Mutating a nanobody against a nucleoside phosphorylase domain

How can a nanobody grip a surface that mixes nonpolar side chains, exposed backbone and positive charges? Burying hydrocarbon is favorable, but polar groups stripped of water need new partners. This site, made mainly of helices and loops, belongs to a nucleoside phosphorylase domain-containing protein from Thermosulfurimonas.

Target sequence: MLLENLVAAGVREVWVWGWCGSLREELSPGTILVPEKALSAEGTSAYYLPGTRALFPEPELVALWKKLLSRVPVRSFSGTVVSTDAPYREDESFRRRFRKQALAVDMECSALFAAAQKLGIKLAAALLVTDRLSPEGHETLPPSVRRKIFETLLPAFRRIMQEGPGPETARAPKTT

Starting nanobody: EVQLVESGGGLVQAGGSLRLSCVASGIIVRKNNFAWYRQPPGNERDWVATIIASNINYADSVKGRFTVSRDNAKNTLYLQMNSLEPEDTATYYCWDLDNWIWGQGTLVTVSS

Folding the sequences together gives this model.
């Protein structure tokens, strides 16, 4: 729905910033995940691409997201997310089901990837890990910290995109 | 004028510890966001750790051995480095992410 309005306005590339919950211990809160694939556990993607359970972002934009993230001081990974319409919770059965298939859970990527593919928009996302369930408990970033991370990183992304090579930053750790 | 001054580097044997300091002026450490980077001799600069508000993240190569902290009373950012290895030899820099500024660095040499 949102992307349909953007197409009418002539937008052809979309860079998404979002949130996700970690399904893996190595993805701590504050880590950035670049989805390479989204598994559908929601209904919206079927509206755009019936019968499809795995949805994909634009590979060129994924590579560009990875390049941007390698030039800022953040821990980042890439891989598979699972997207759900239901408020994701500390439901252990959902986490057990998807932990081997996906690094994280979000609510939007599979629908966004399906809609973008149908509408001919190049789209990719970067997701801030905002929570993780572990044996020690549930780690969660407060909304103010989530906002501060975005506010800190956005100017850096913009500077890198506009100026090319500035002061070099260390390469972000790769996902396993 | 914003300035960052790193100190605390030196020569240490493998297995040892050092605490680096990054003293800030012209900004308030409590309100700003920082990263530690290091540059090994003849190599590319490596990310070490980042602190944004209360969230702290570490590179895999240092996690469990290095700790970042703020000392707001002294307007100082610290990097506590434990269980040092020869591969930790580098010039260490602190970086103010809000002003996009870094200091001149402090050299750490870890001998075997």

Every structure and binding outcome here is a computed prediction, with no affinity measurement behind it. Residues are numbered sequentially along each chain, not by an antibody scheme. All mutations are in the nanobody, and each trial modifies the best design so far, called the reference.

1. In CDR2, Ile52 rests against the target's Lys148, Ile149 and Thr152, while Asp98 in CDR3 grazes Thr152. Keep or toss p.Ile52Tyr with p.Asp98Thr? Toss; predicted binding worsens sharply. No reliable pose emerges. Tyrosine may be too bulky against the helix, but the two mutations cannot be judged separately.

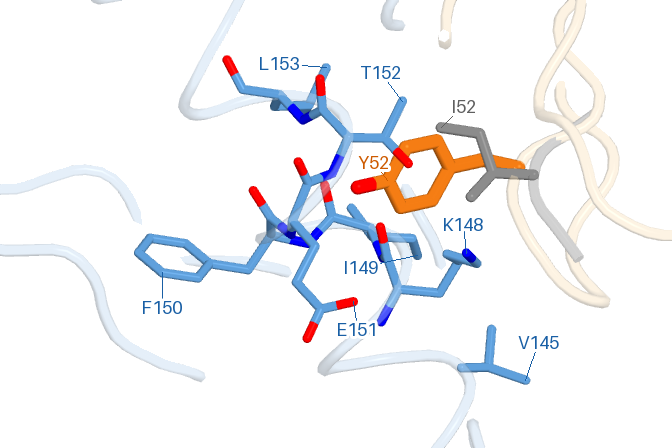
Close-up of p.Ile52Tyr on the reference pose, with the old side chain gray, the new one orange, and target residues including Lys148, Ile149 and Thr152 blue. Dashes in these pictures mark polar contacts in a single prediction; a bond that most other predictions lack is treated as absent in the text.

2. Asn33 in CDR1 hydrogen-bonds to the target's Thr152. Is binding up, down or flat after p.Asn33Tyr? Up, in the prediction, and this becomes the reference. Tyr33 hydrogen-bonds to the backbone of target Pro73 and packs against Pro73, Ile149, Thr152 and Leu153. The pose shifts: the nanobody's Asp98 gains a salt bridge to Lys148, while its Ile52 leaves Thr152 and its Ala53 loses packing against Val145 and Lys148. Tyrosine probably helps by covering a nonpolar patch while satisfying a backbone polar group.

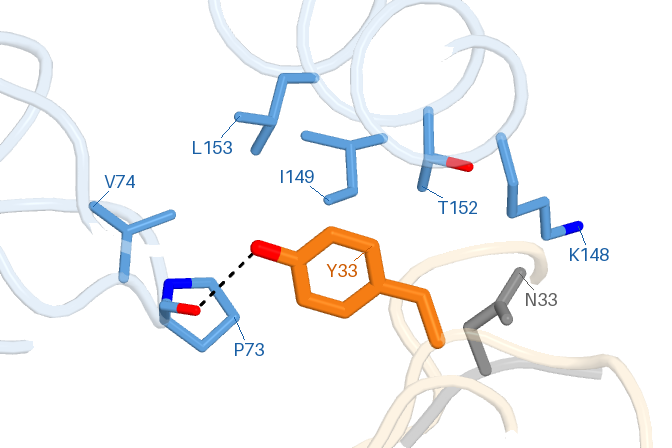
The p.Asn33Tyr mutation with target Pro73, Ile149, Thr152 and Leu153.

3. In CDR3, Leu97 contacts the target's Pro73 and Thr152, and Trp100 lies against its Ala156 and Arg159. How does the p.Leu97Met, p.Trp100Asp variant compare with the reference? It is predicted to bind far more weakly. In a different pose, Met97 only brushes Lys148 and Ile149, and Asp100 forms a salt bridge with Lys148. The new charge pair apparently cannot replace the lost packing.

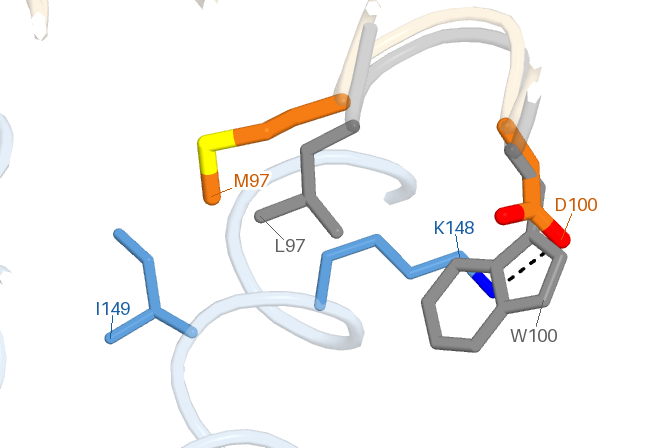
The p.Leu97Met and p.Trp100Asp mutations with target Lys148 and Ile149, the reference overlaid on the variant's pose.

4. Asn57 in CDR2 hydrogen-bonds to the target's Ser28 and Pro29 backbone, and Leu97 sits against its Pro73 and Thr152. Keep or toss p.Asn57Arg with p.Leu97Val? Toss; computed binding is much worse, with no dependable pose. Arginine may be too long for those hydrogen bonds, or valine too short for that packing.

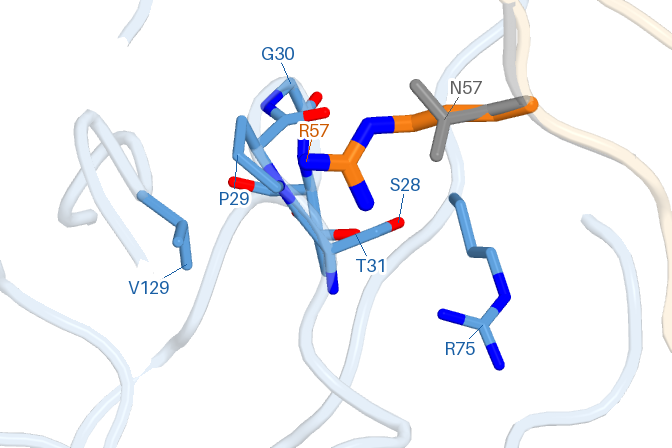
The p.Asn57Arg mutation on the reference pose, near target Ser28, Pro29 and Arg75.

5. Tyr33 spans the target's Pro73 and the helix bearing Ile149, Thr152 and Leu153. Up, down or flat after p.Tyr33Trp? Far down, by prediction. The complex has no convincing arrangement. Tryptophan is wider and lacks the hydroxyl, so it probably reproduces neither the fit nor the backbone hydrogen bond.

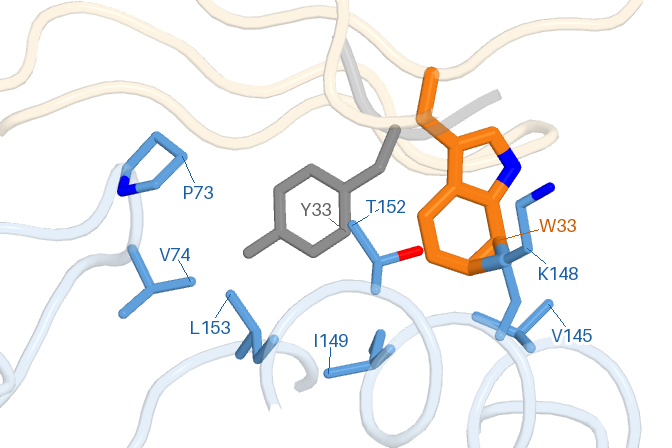
The p.Tyr33Trp mutation with target Pro73, Ile149, Thr152 and Leu153.

6. Ala59 in CDR2 just reaches the target's Pro173, while Trp100 covers its Ala156 and Arg159. How does the p.Ala59Tyr, p.Trp100Glu variant bind? Much more weakly than the reference, the model predicts, and no pose is trustworthy. Glutamate might seem to suit Arg159, but it gives up tryptophan's broad face. The added bulk at 59 could also be responsible.

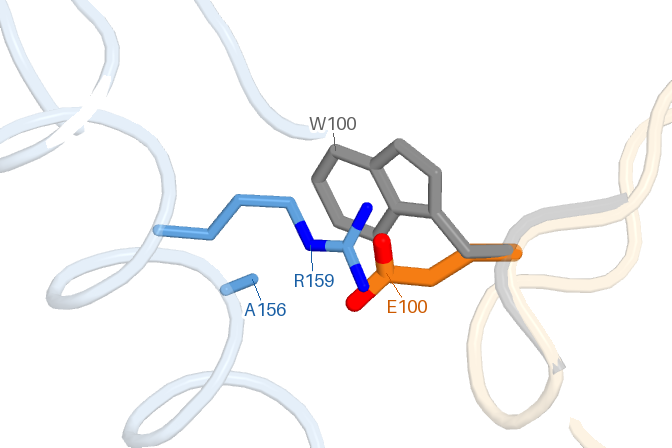
The p.Trp100Glu mutation on the reference pose, near target Ala156 and Arg159.

7. Asp98 pairs with the target's Lys148. Keep or toss p.Asp98Ile? Toss; predicted binding deteriorates greatly. The variant finds no reliable placement, probably because a hydrocarbon side chain leaves the lysine without its charge partner.

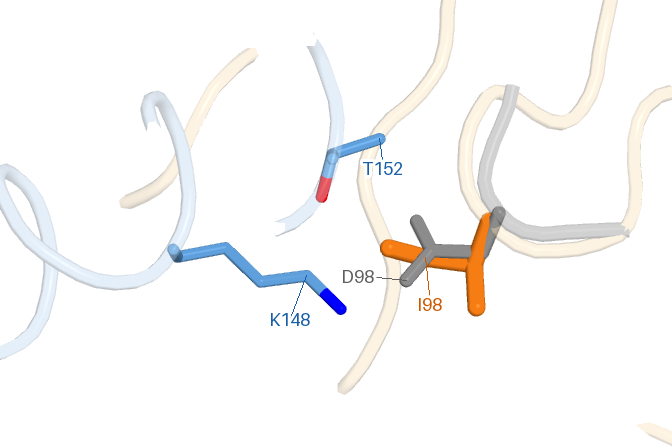
The p.Asp98Ile mutation on the reference pose, near target Lys148 and Thr152.

8. Tyr33 both packs against the target and hydrogen-bonds to its Pro73 backbone. Up, down or flat after p.Tyr33Phe? Steeply down, as computed. Phe33 touches the same Pro73, Ile149, Thr152 and Leu153 but cannot make the hydrogen bond, and the nanobody's Tyr37 loses contact with target Ala170. Since only the hydroxyl is removed, that hydrogen bond appears central.

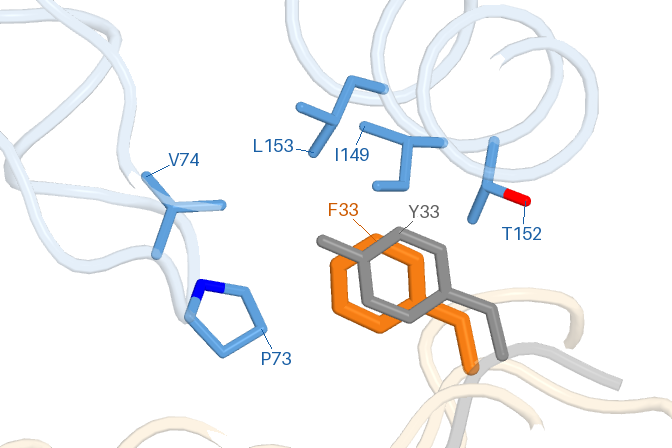
The p.Tyr33Phe mutation with target Pro73, Ile149, Thr152 and Leu153.

9. Tyr58 in CDR2 skims the target's Arg75. How does the p.Tyr58Met variant compare? It is expected to bind about as the reference does, and is not carried forward. Met58 is just as peripheral. The nanobody's Tyr37 again loses Ala170, suggesting that this contact matters little.

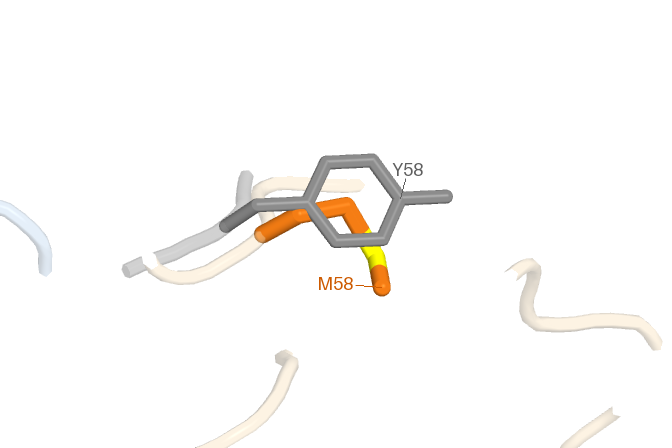
The p.Tyr58Met mutation, with no target residue close enough to be drawn.

10. Ile52 now contacts the target's Lys148 and Ile149, and Tyr58 grazes its Arg75. Keep or toss p.Ile52Val with p.Tyr58Gln? Keep; predicted binding improves, and both mutations enter the reference. Val52 and Gln58 touch the same residues as their predecessors, so the contacts do not explain the gain, and neither mutation can be credited alone.

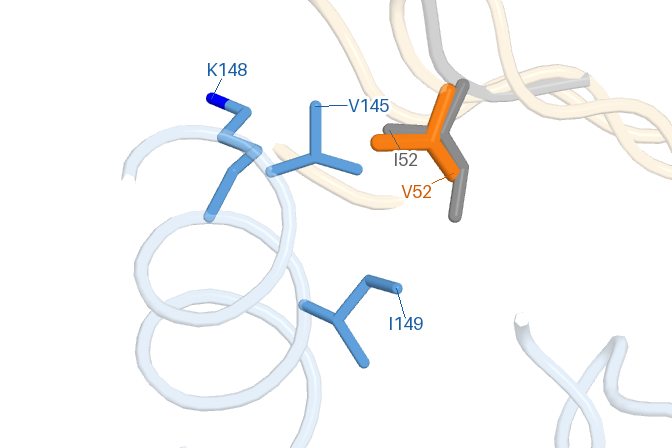
The p.Ile52Val mutation with target Val145, Lys148 and Ile149.

11. Tyr33 links the target's Pro73 to the nearby helix, and Trp100 leans on its Ala156 and Arg159. Up, down or flat after p.Tyr33Asn with p.Trp100Asp? Far down, according to the model, with no credible pose. Trading two aromatic side chains for small polar ones probably removes too much packing.

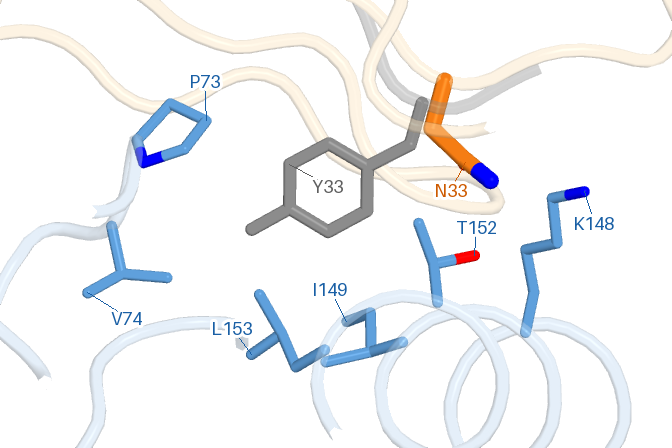
The p.Tyr33Asn mutation on the reference pose, near target Pro73, Ile149, Thr152 and Leu153.

12. The ring of Tyr33 lies among the target's Pro73, Ile149, Thr152 and Leu153. How does the p.Tyr33Arg variant bind? Predicted binding is far weaker than the reference's, and the pose is unresolved. Arginine can donate hydrogen bonds, but it would probably bury a positive charge in a largely nonpolar patch near target Lys148.

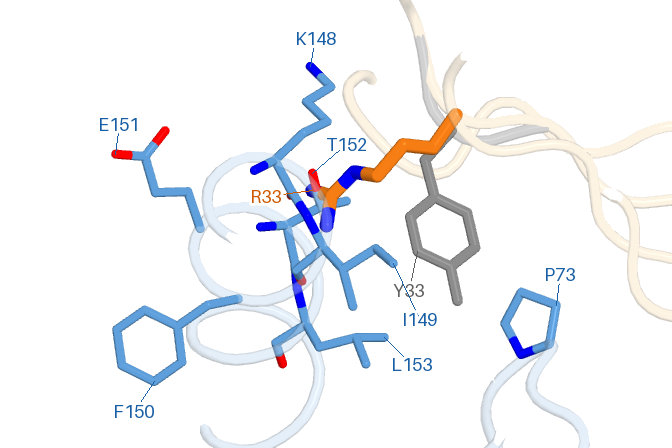
The p.Tyr33Arg mutation on the reference pose, near target Pro73, Lys148, Ile149 and Leu153.

13. Asp98 holds its salt bridge to the target's Lys148. Keep or toss p.Asp98Trp? Toss; modelled binding falls heavily, without a reliable pose. Like isoleucine, tryptophan removes the negative charge, and extra surface apparently does not compensate.

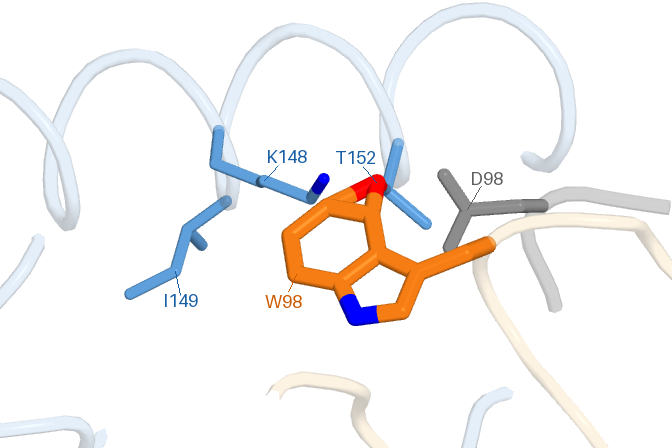
The p.Asp98Trp mutation with target Lys148, Ile149 and Thr152.

14. In CDR2, Thr50 hydrogen-bonds to the target's Pro73 backbone, and Ala53 lightly touches its Val145. Up, down or flat after p.Thr50Asn with p.Ala53Met? Well down, in the prediction, with no settled pose. Asparagine may misplace the hydrogen bond, or methionine may crowd the helix; the pair leaves this open.

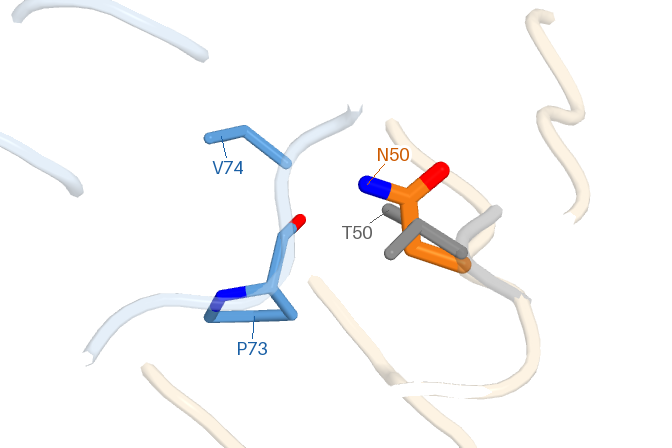
The p.Thr50Asn mutation on the reference pose, near target Pro73 and Val74.

15. Ala35 in CDR1 sits against the target's Pro73. How does the p.Ala35Ser variant compare? Its predicted binding roughly matches the reference, which keeps alanine. Ser35 retains the Pro73 contact, and the nanobody's Trp102 gains one with target Ala170. Serine is probably small enough to fit the same space.

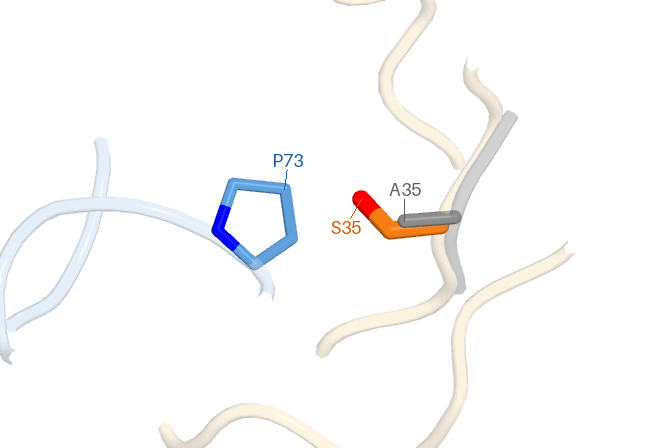
The p.Ala35Ser mutation with target Pro73.

16. Tyr33 hydrogen-bonds to the target's Pro73 backbone, and Asn57 to its Ser28 and Pro29 backbone. Keep or toss p.Tyr33Asn with p.Asn57Asp? Toss; computed binding is far worse, and no pose is dependable. Position 33 loses its ring, and aspartate cannot donate a hydrogen bond as asparagine does. Either change could contribute.

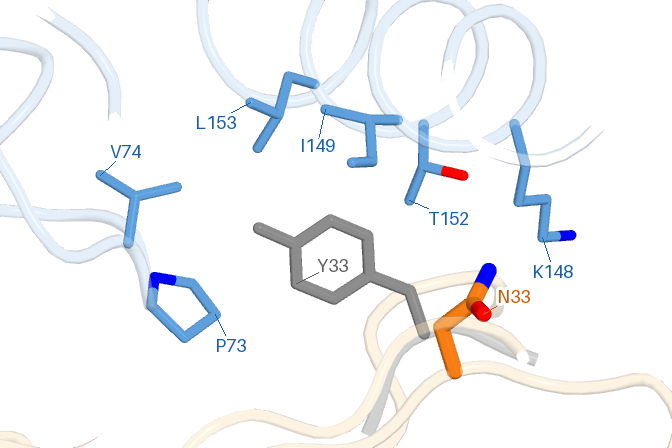
The p.Tyr33Asn mutation on the reference pose, near target Pro73, Val74, Ile149 and Thr152.

The best design is the one from trial 10, carrying p.Asn33Tyr, p.Ile52Val and p.Tyr58Gln. It is predicted to bind far better than the starting nanobody, with a confidently modelled interface.

Final nanobody: EVQLVESGGGLVQAGGSLRLSCVASGIIVRKNYFAWYRQPPGNERDWVATIVASNINQADSVKGRFTVSRDNAKNTLYLQMNSLEPEDTATYYCWDLDNWIWGQGTLVTVSS

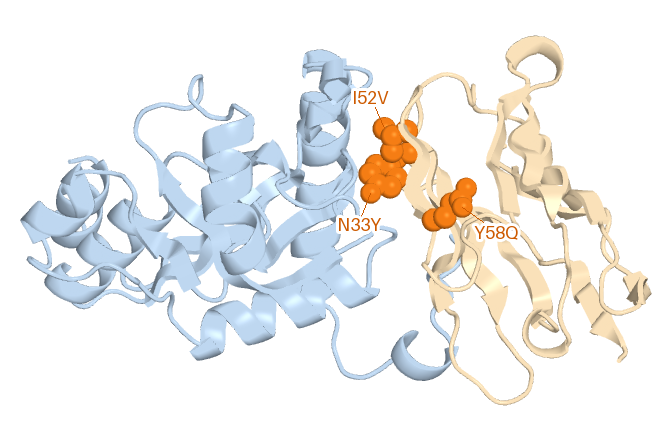
The whole final complex, with the target pale blue, the nanobody pale orange and the side chains that differ from the start as orange spheres.

What does this target want from a binder? The predictions favor surrounding its Pro73. The nanobody's Tyr33 and Thr50 hydrogen-bond to that backbone, while Ala35, Tyr37, Trp47, Trp95 and Leu97 pack against the proline. The clearest preferences are tyrosine at 33, supplying both ring and hydroxyl, and a negative charge at 98 facing target Lys148.

The favored design also has a compact nonpolar side chain at 52 against target Lys148 and Ile149, tryptophan at 100 over Ala156 and Arg159, and asparagine at 57 for Ser28 and Pro29, though these positions change only in paired mutations. Its Asn55 hydrogen bond to the Pro29 backbone and Asp60 salt bridge to Arg75 go untested. Position 35 tolerates serine, and 58 accepts varied side chains.

The predictions argue against phenylalanine, tryptophan or arginine at 33, against nonpolar residues at 98 and, less certainly, against trading Trp100 for an acid.